# Fitting an antibody Fv to a Phycisphaerae HMA domain-containing protein

How does an antibody grip a surface that mixes opposite charges, nonpolar side chains and exposed strand backbone? This site on an HMA domain-containing protein from Phycisphaerae poses that problem: each polar group that loses its water needs a new partner.

Target sequence: MERGPLIQVLEEMVGSTKELDLHMTGASETVELRNVEKVEALISQHGIRVTTKQNVIYIDASHVSMAWQTRL

Starting Fv: VH: QVQLVQSGAEVKKPGASVKVSCKAFGYIFTYFNVHWVRQAPGQGLEWVGWINPYDGGTNYAQKFQGRVTMTRDTSISTAYMELSRLRSDDTAVYYCARERGFSGKLDIWGQGTMVTVSS VL: DIQMTQSPSSVSASVGDRVTIACRASESIDYDLNWYQQRPGKAPQLLIYAANRLQSGVPSRFSGSGSGTDFTLTINSLQPEDFATYYCQQSDTSSYTFGGGTKLEIK

Here is the predicted structure of the unmutated complex.
Amino acid sequence: MERGPLIQVLEEMVGSTKELDLHMTGASETVELRNVEKVEALISQHGIRVTTKQNVIYIDASHVSMAWQTRL
Amino acid sequence: QVQLVQSGAEVKKPGASVKVSCKAFGYIFTYFNVHWVRQAPGQGLEWVGWINPYDGGTNYAQKFQGRVTMTRDTSISTAYMELSRLRSDDTAVYYCARERGFSGKLDIWGQGTMVTVSS
Amino acid sequence: DIQMTQSPSSVSASVGDRVTIACRASESIDYDLNWYQQRPGKAPQLLIYAANRLQSGVPSRFSGSGSGTDFTLTINSLQPEDFATYYCQQSDTSSYTFGGGTKLEIK
Repeated sequence: MERGPLIQVLEEMVGSTKELDLHMTGASETVELRNVEKVEALISQHGIRVTTKQNVIYIDASHVSMAWQTRL
Repeated sequence: QVQLVQSGAEVKKPGASVKVSCKAFGYIFTYFNVHWVRQAPGQGLEWVGWINPYDGGTNYAQKFQGRVTMTRDTSISTAYMELSRLRSDDTAVYYCARERGFSGKLDIWGQGTMVTVSS
Repeated sequence: DIQMTQSPSSVSASVGDRVTIACRASESIDYDLNWYQQRPGKAPQLLIYAANRLQSGVPSRFSGSGSGTDFTLTINSLQPEDFATYYCQQSDTSSYTFGGGTKLEIK
């Protein structure tokens, strides 16, 4: 998935109750995101740092095959 | 198959240190925090802390500040917990567990590592 | 740190009974409450997350409810494999805490 569009989706979650499941290429499990507080592009071409209430998660956008929002 | 496999049982004397390992299989190690939780014989679960495997950032329970160090080696998908200045009340089973996604749920647990501190 | 109080500390019940276990937080934790089952000699297993969401593979006789400070785990139609210790856990802060546990024993 292109990094720019993925960052836009993640930024819309900041301060909201939205939930997002990221499907990762080659993985059977999703990365589950809620309570997003901050989204940052990393220096790398595809890297994203996502700060949530509970965690900091580092995502490679090129490995995201689908993003599914369960609560709009 | 997703699992966490821990190092074997340890017997230590008071004042020593112990380092327990937790190897991850079947998932992308750097995406999920690893927590450490201990359980003294006949007692409840006690949270020790977590490590972010990507950046190495940690957060420890106040009780363990200054005695616990959590590290990882991303090349072998392994997390470590080292507890120093051991005392008899550190005798417990030490579990590693994976935090998956929102809610801070611990969805996969290691088999546990018995650490015995003999007085 | 947020303190988690479970009640009762133990409960005796028969197969087929409905059992209710309570967990109270010292301050509001919204929905950031998880439930675990621990069978004797085994690692804990996740049952319920975000107060009321059933983990994959967990039987539908388990349910969770509550928000804020007061939470409940309910087991409908108790089965022999349900005799275990149950723990609540808050994840509202970056420093997690567990309840003291509730031991469920066969009558």

Nothing here is measured: all structures and outcomes come from computational prediction. Numbering is sequential along each chain, not by an antibody scheme. Binder residues carry VH or VL, and unprefixed residues belong to the target. Each trial mutates the best design so far, called the incumbent, and is compared with it.

## Trial 1: VH I28->L, VH Y54->W and VH R98->K

VH I28 in CDR-H1 has no stable partner, VH Y54 in CDR-H2 rests against Y58, and VH R98 in CDR-H3 forms a salt bridge with E29.

The mutant is inferior by the score. Leucine reaches M24 and A27, and the other replacements keep their partners, but VH R100 loses its bridge to E29. That loss may matter, though no single mutation can be blamed.

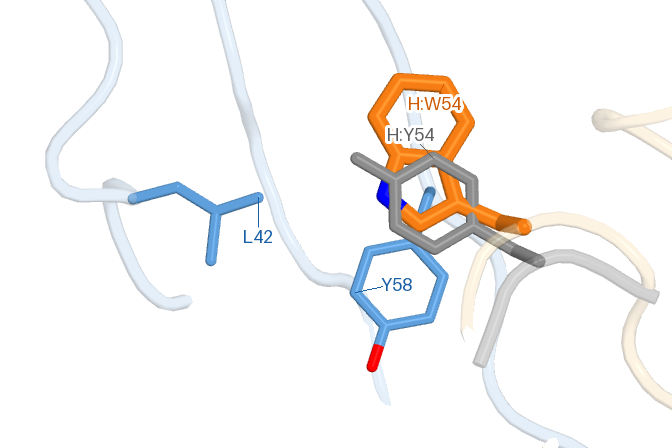
VH Y54->W beside L42 and Y58, with the old side chain gray, the new one orange and target residues blue. The close-ups each come from a single predicted structure, whose polar contacts are dashed; some don't hold up in repeat predictions, and the text doesn't count them.

## Trial 2: VL S91->N

VL S91 in CDR-L3 hydrogen-bonds to Q54 through its backbone.

By the score, asparagine is inferior. The bond survives and VH Y31 gains one to H63, but VH R100 loses its bridge to E32. The larger side chain may disturb the neighboring CDR-H3.

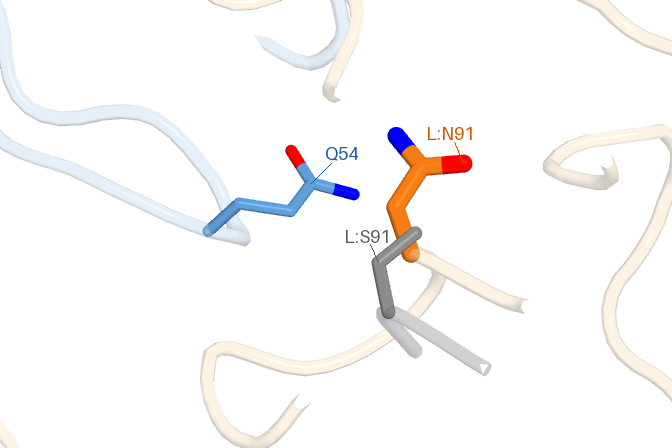
VL S91->N beside Q54.

## Trial 3: VH Y54->I

A branched aliphatic side chain replaces the ring lying against Y58.

The result is far inferior, and the complex cannot be modelled reliably. A flat ring may suit Y58 better, but there are no trustworthy contacts to confirm it.

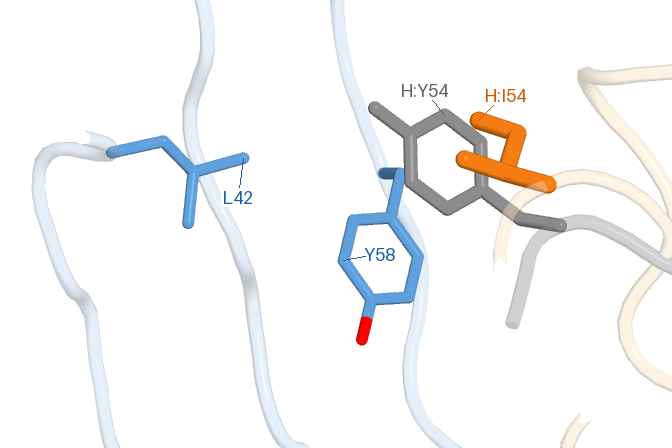
VH Y54->I with L42 and Y58.

## Trial 4: VL Y31->D

VL Y31 in CDR-L1 makes no lasting contact with the target.

Aspartate is superior by the score and enters the incumbent. It forms a salt bridge with R34, while VL D30 gains one with K53. A more acidic loop probably complements these two basic residues.

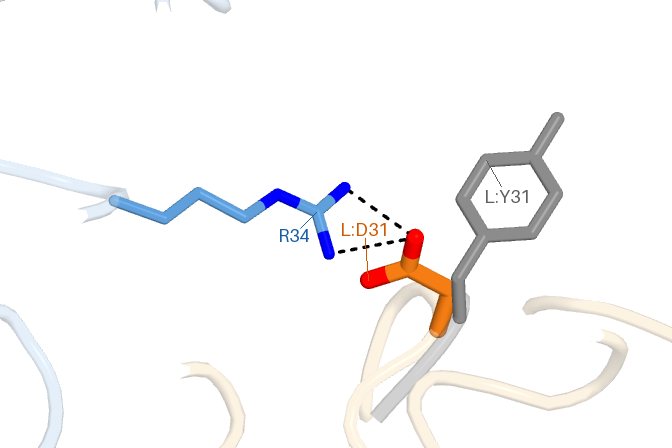
VL Y31->D beside R34.

## Trial 5: VH F102->I

VH F102 in CDR-H3 lies against E19, E32 and R34 and shares a backbone-to-backbone hydrogen bond with E32.

The mutant proves superior and is carried forward. Isoleucine still touches E32 and R34, although the E19 contact and backbone bond are absent from this model. The contacts do not explain the gain.

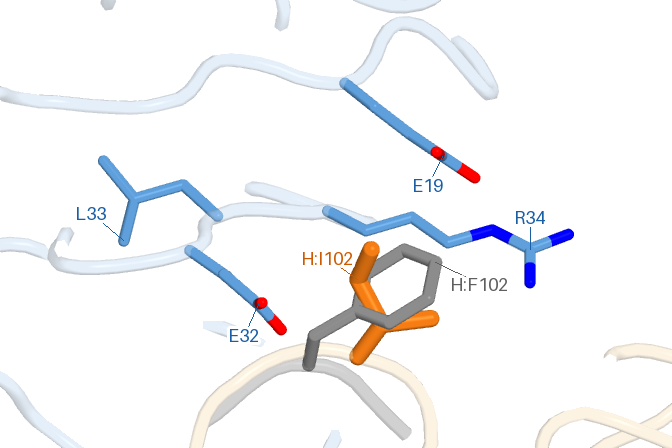
VH F102->I among E19, E32, L33 and R34.

## Trial 6: VL S91->T

Threonine adds a methyl group to the residue whose backbone bonds to Q54.

The score is essentially level, so the incumbent stays. The bond persists and VL Y96 gains contacts with Q54, a reminder that extra contacts need not improve a design.

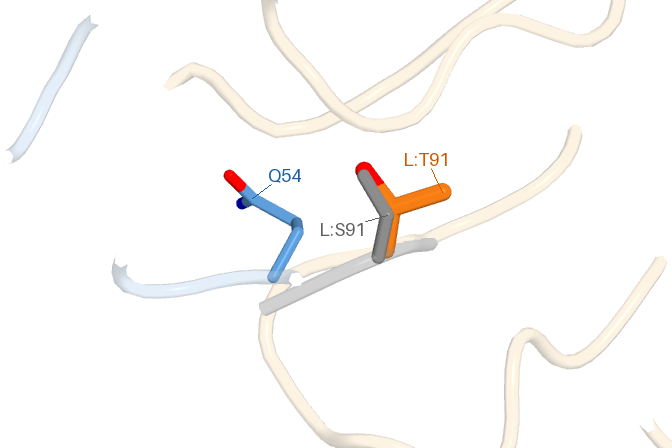
VL S91->T beside Q54.

## Trial 7: VH G101->T, VL S91->G and VL S94->G

VH G101 in CDR-H3 only grazes E32. In CDR-L3, VL S91 has its backbone bond to Q54, which VL S94 merely brushes.

This combination is far superior by the score, and all three mutations are kept. Threonine hydrogen-bonds to N55 and the E32 backbone and nestles against T52 and N55. The glycines preserve the earlier Q54 contacts. Elsewhere, VH Y31 reaches Y58 and VL R53 meets R71, while VH R100 sheds some contacts but keeps its salt bridges.

Threonine, with both a hydroxyl and a methyl group, plausibly suits this partly polar spot, but its share cannot be separated from that of the glycines.

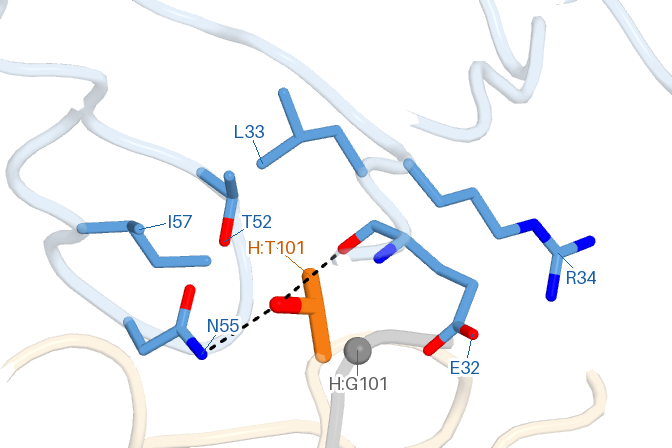
VH G101->T with nearby residues including E32, T52 and N55.

## Trial 8: VH R100->L

VH R100 in CDR-H3 bridges to both E29 and E32 and hydrogen-bonds to the T30 backbone.

Leucine is far inferior. It finds no stable partner, and VH T101 loses its T52 contact and N55 bond. New bridges from VH K105 to E32 and VL D32 to R34 do not compensate. The acidic patch probably needs a positive hydrogen-bond donor at this position.

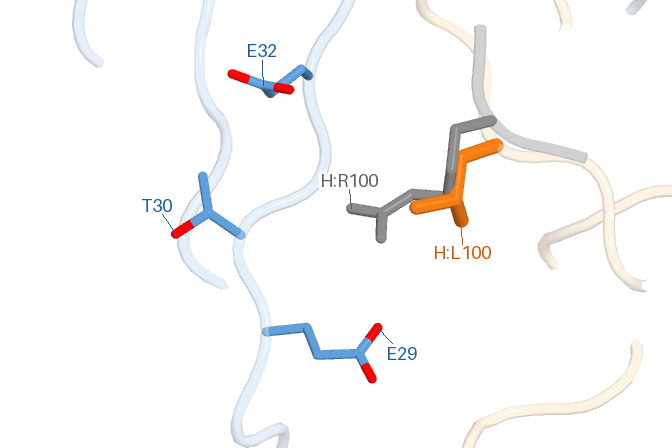
VH R100->L with E29, T30 and E32.

## Trial 9: VH F32->Y, VH Y54->I and VH D55->N

VH F32 in CDR-H1 leans on V31. VH Y54 and VH D55 both touch Y58, the aspartate also hydrogen-bonding to it.

By the score, the trio is far inferior. The new tyrosine trades V31 for a bond to the T30 backbone, isoleucine still touches Y58, and asparagine keeps only the hydrogen bond. VH Y31 loses Y58, and VH T101 loses its N55 bond. Given trial 3, VH Y54->I is a likely contributor.

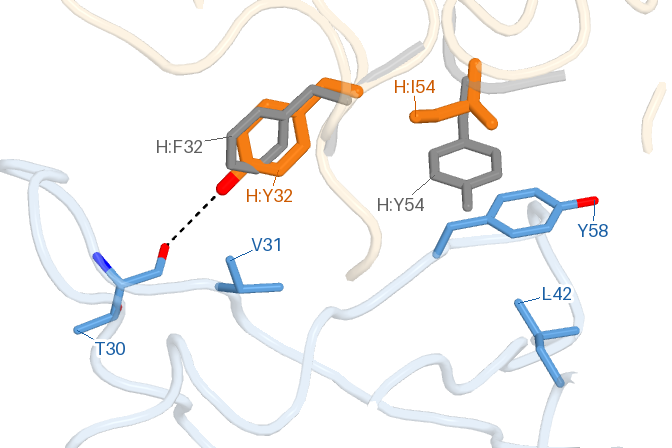
VH F32->Y and VH Y54->I with T30, V31, L42 and Y58.

## Trial 10: VH S103->A

VH S103 in CDR-H3 makes only glancing contact with Q54.

Alanine scores about the same and is not adopted. It remains just as peripheral, although VH K105 gains a bridge to E32. The hydroxyl appears dispensable.

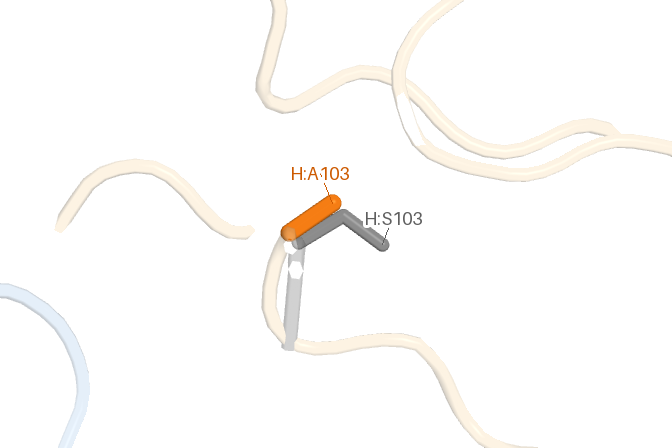
VH S103->A, with no target residue near enough to draw.

## Trial 11: VH G26->I, VH Y31->N and VH T101->Q

In CDR-H1, VH G26 skims S28, while VH Y31 covers M24, V31 and Y58. VH T101 engages T52, N55 and the E32 backbone.

The mutant is far inferior to the incumbent. Isoleucine has no regular partner, and asparagine scarcely reaches the patch that tyrosine covered. Glutamine makes different bonds, to T52, Q54 and the R34 backbone. Lost nonpolar packing, rearranged hydrogen bonds or both could be responsible.

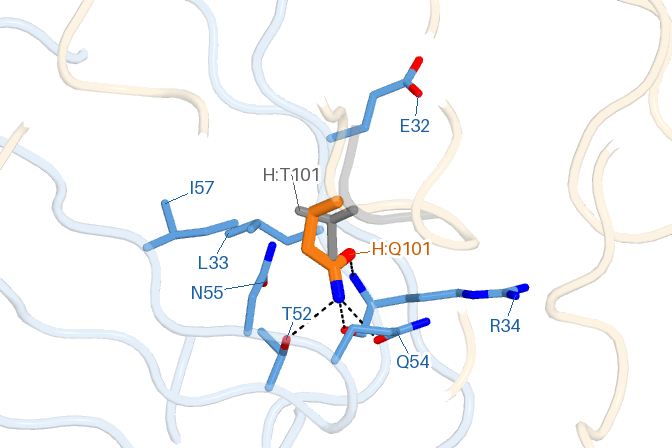
VH T101->Q with nearby residues including R34, T52, Q54 and N55.

## Trial 12: VH E99->L

In the incumbent, VH E99 in CDR-H3 hydrogen-bonds to N55.

The score hardly moves, and glutamate stays. Leucine only brushes Q54 and N55, while VL Y96 gains a bond to the Q54 backbone. The lost bond may be worth little, or the new one may offset it.

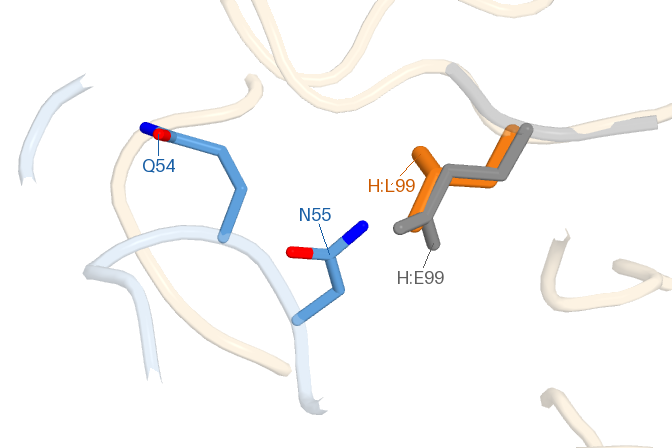
VH E99->L beside Q54 and N55.

## Trial 13: VH I28->V

This mutation shortens a side chain that lightly touches A27.

The two designs are comparable by the score, so isoleucine remains. Valine makes no persistent contact, consistent with a minor position at the rim.

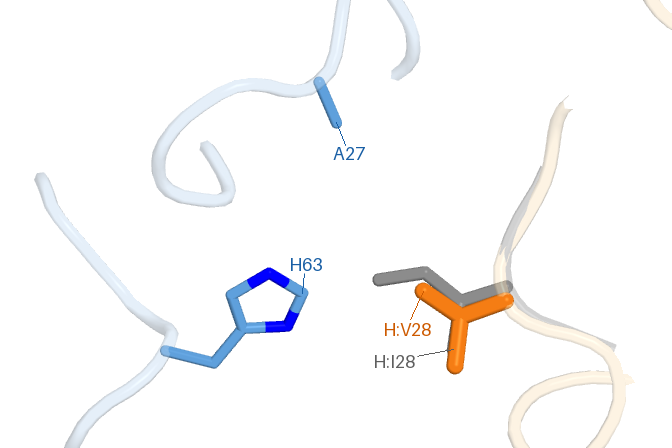
VH I28->V with A27 and H63.

## Trial 14: VH T101->Y

An aromatic residue replaces the threonine that touches T52 and bonds to N55 and the E32 backbone.

Tyrosine is inferior by the score. It spreads across V31, L33, N55 and I57 but makes neither hydrogen bond, and VH Y31 loses Y58. Added bulk seems a poor substitute for a well-placed hydroxyl.

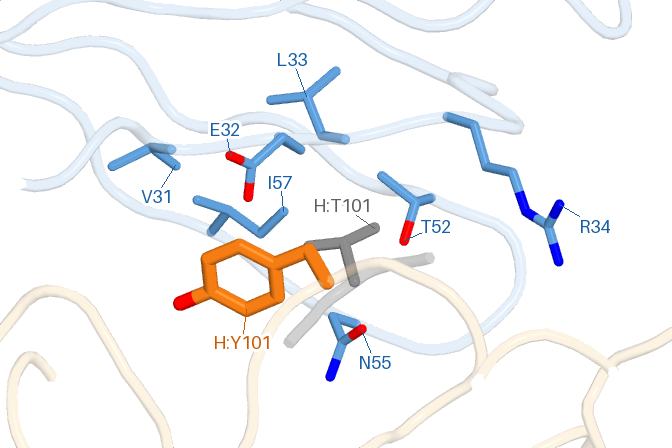
VH T101->Y with nearby residues including V31, L33, N55 and I57.

## Trial 15: VH N52->Y

VH N52 in CDR-H2 hydrogen-bonds to the V56 backbone.

This design comes out far inferior. Tyrosine instead lies against I57 and Y58 and bonds to the Y58 backbone, while VH Y31 and VH D55 both lose hold of Y58. The large ring probably displaces its neighbors.

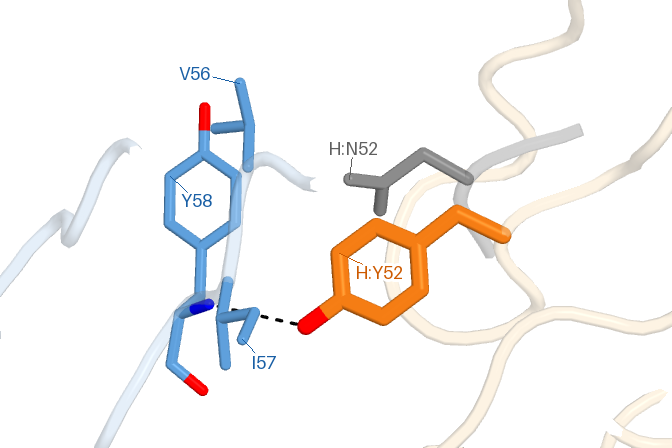
VH N52->Y with V56, I57 and Y58.

## Trial 16: VH R100->K, VL D32->E and VL R53->I

VH R100 engages E29, E32 and the T30 backbone. VL D32 in CDR-L1 bridges to K53 and bonds to Q54. VL R53 in CDR-L2 bridges to E19 and touches R71, though both R71 and nearby R34 share its charge.

The combination is far inferior by the score. Lysine keeps only the T30 bond, glutamate retains both partners, and isoleucine falls out of contact. VH T101 also loses its N55 bond. The missing salt bridges likely outweigh any relief from repulsion, though no mutation is tested alone.

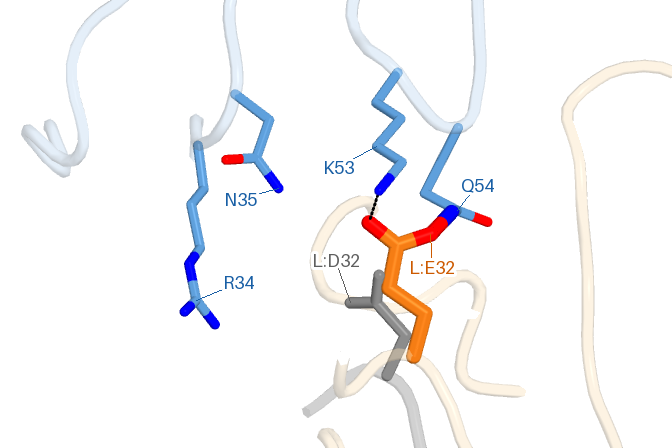
VL D32->E with R34, N35, K53 and Q54.

## The resulting design

The best design is that of trial 7, far superior to the start by the score and with a confidently predicted interface. It carries VH G101->T, VH F102->I, VL Y31->D, VL S91->G and VL S94->G.

Final Fv: VH: QVQLVQSGAEVKKPGASVKVSCKAFGYIFTYFNVHWVRQAPGQGLEWVGWINPYDGGTNYAQKFQGRVTMTRDTSISTAYMELSRLRSDDTAVYYCARERTISGKLDIWGQGTMVTVSS VL: DIQMTQSPSSVSASVGDRVTIACRASESIDDDLNWYQQRPGKAPQLLIYAANRLQSGVPSRFSGSGSGTDFTLTINSLQPEDFATYYCQQGDTGSYTFGGGTKLEIK

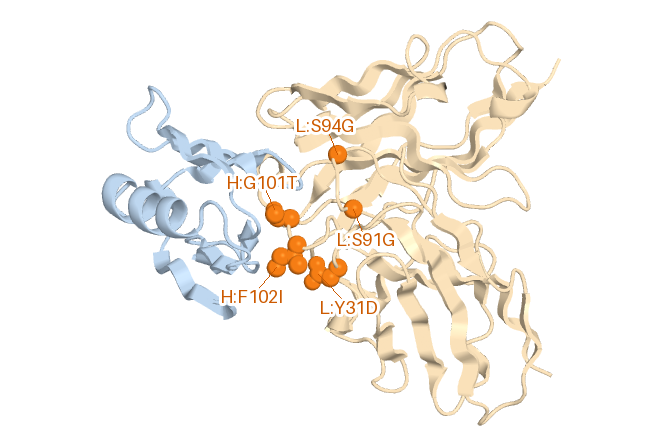
The whole final complex, with the target pale blue, the binder pale orange and side chains that differ from the start as orange spheres.

## What this target wants

The predictions favor matching charge patch by patch. Arginine at VH 100 spans E29 and E32, with VH R98 also meeting E29 and VL R53 meeting E19. Basic R34 and K53 suit acidic partners, supplied by aspartates at VL 30, 31, 32 and 92, with the clearest evidence at VL 31.

In CDR-H3 they favor compact, branched side chains: threonine over tyrosine at VH 101, where it bonds to N55 and the E32 backbone, and isoleucine over phenylalanine at VH 102. Around V31 and Y58, they support keeping aromatics at VH 31, 32 and especially 54, beside the small polar VH N52 and VH D55. VL 91 reaches Q54 through its backbone and appears best kept small.

The changes to avoid are a nonpolar residue at VH 100, loss of the ring at VH 54, and bulky rings at VH 52 or VH 101, which gain packing in the models at the cost of existing hydrogen bonds.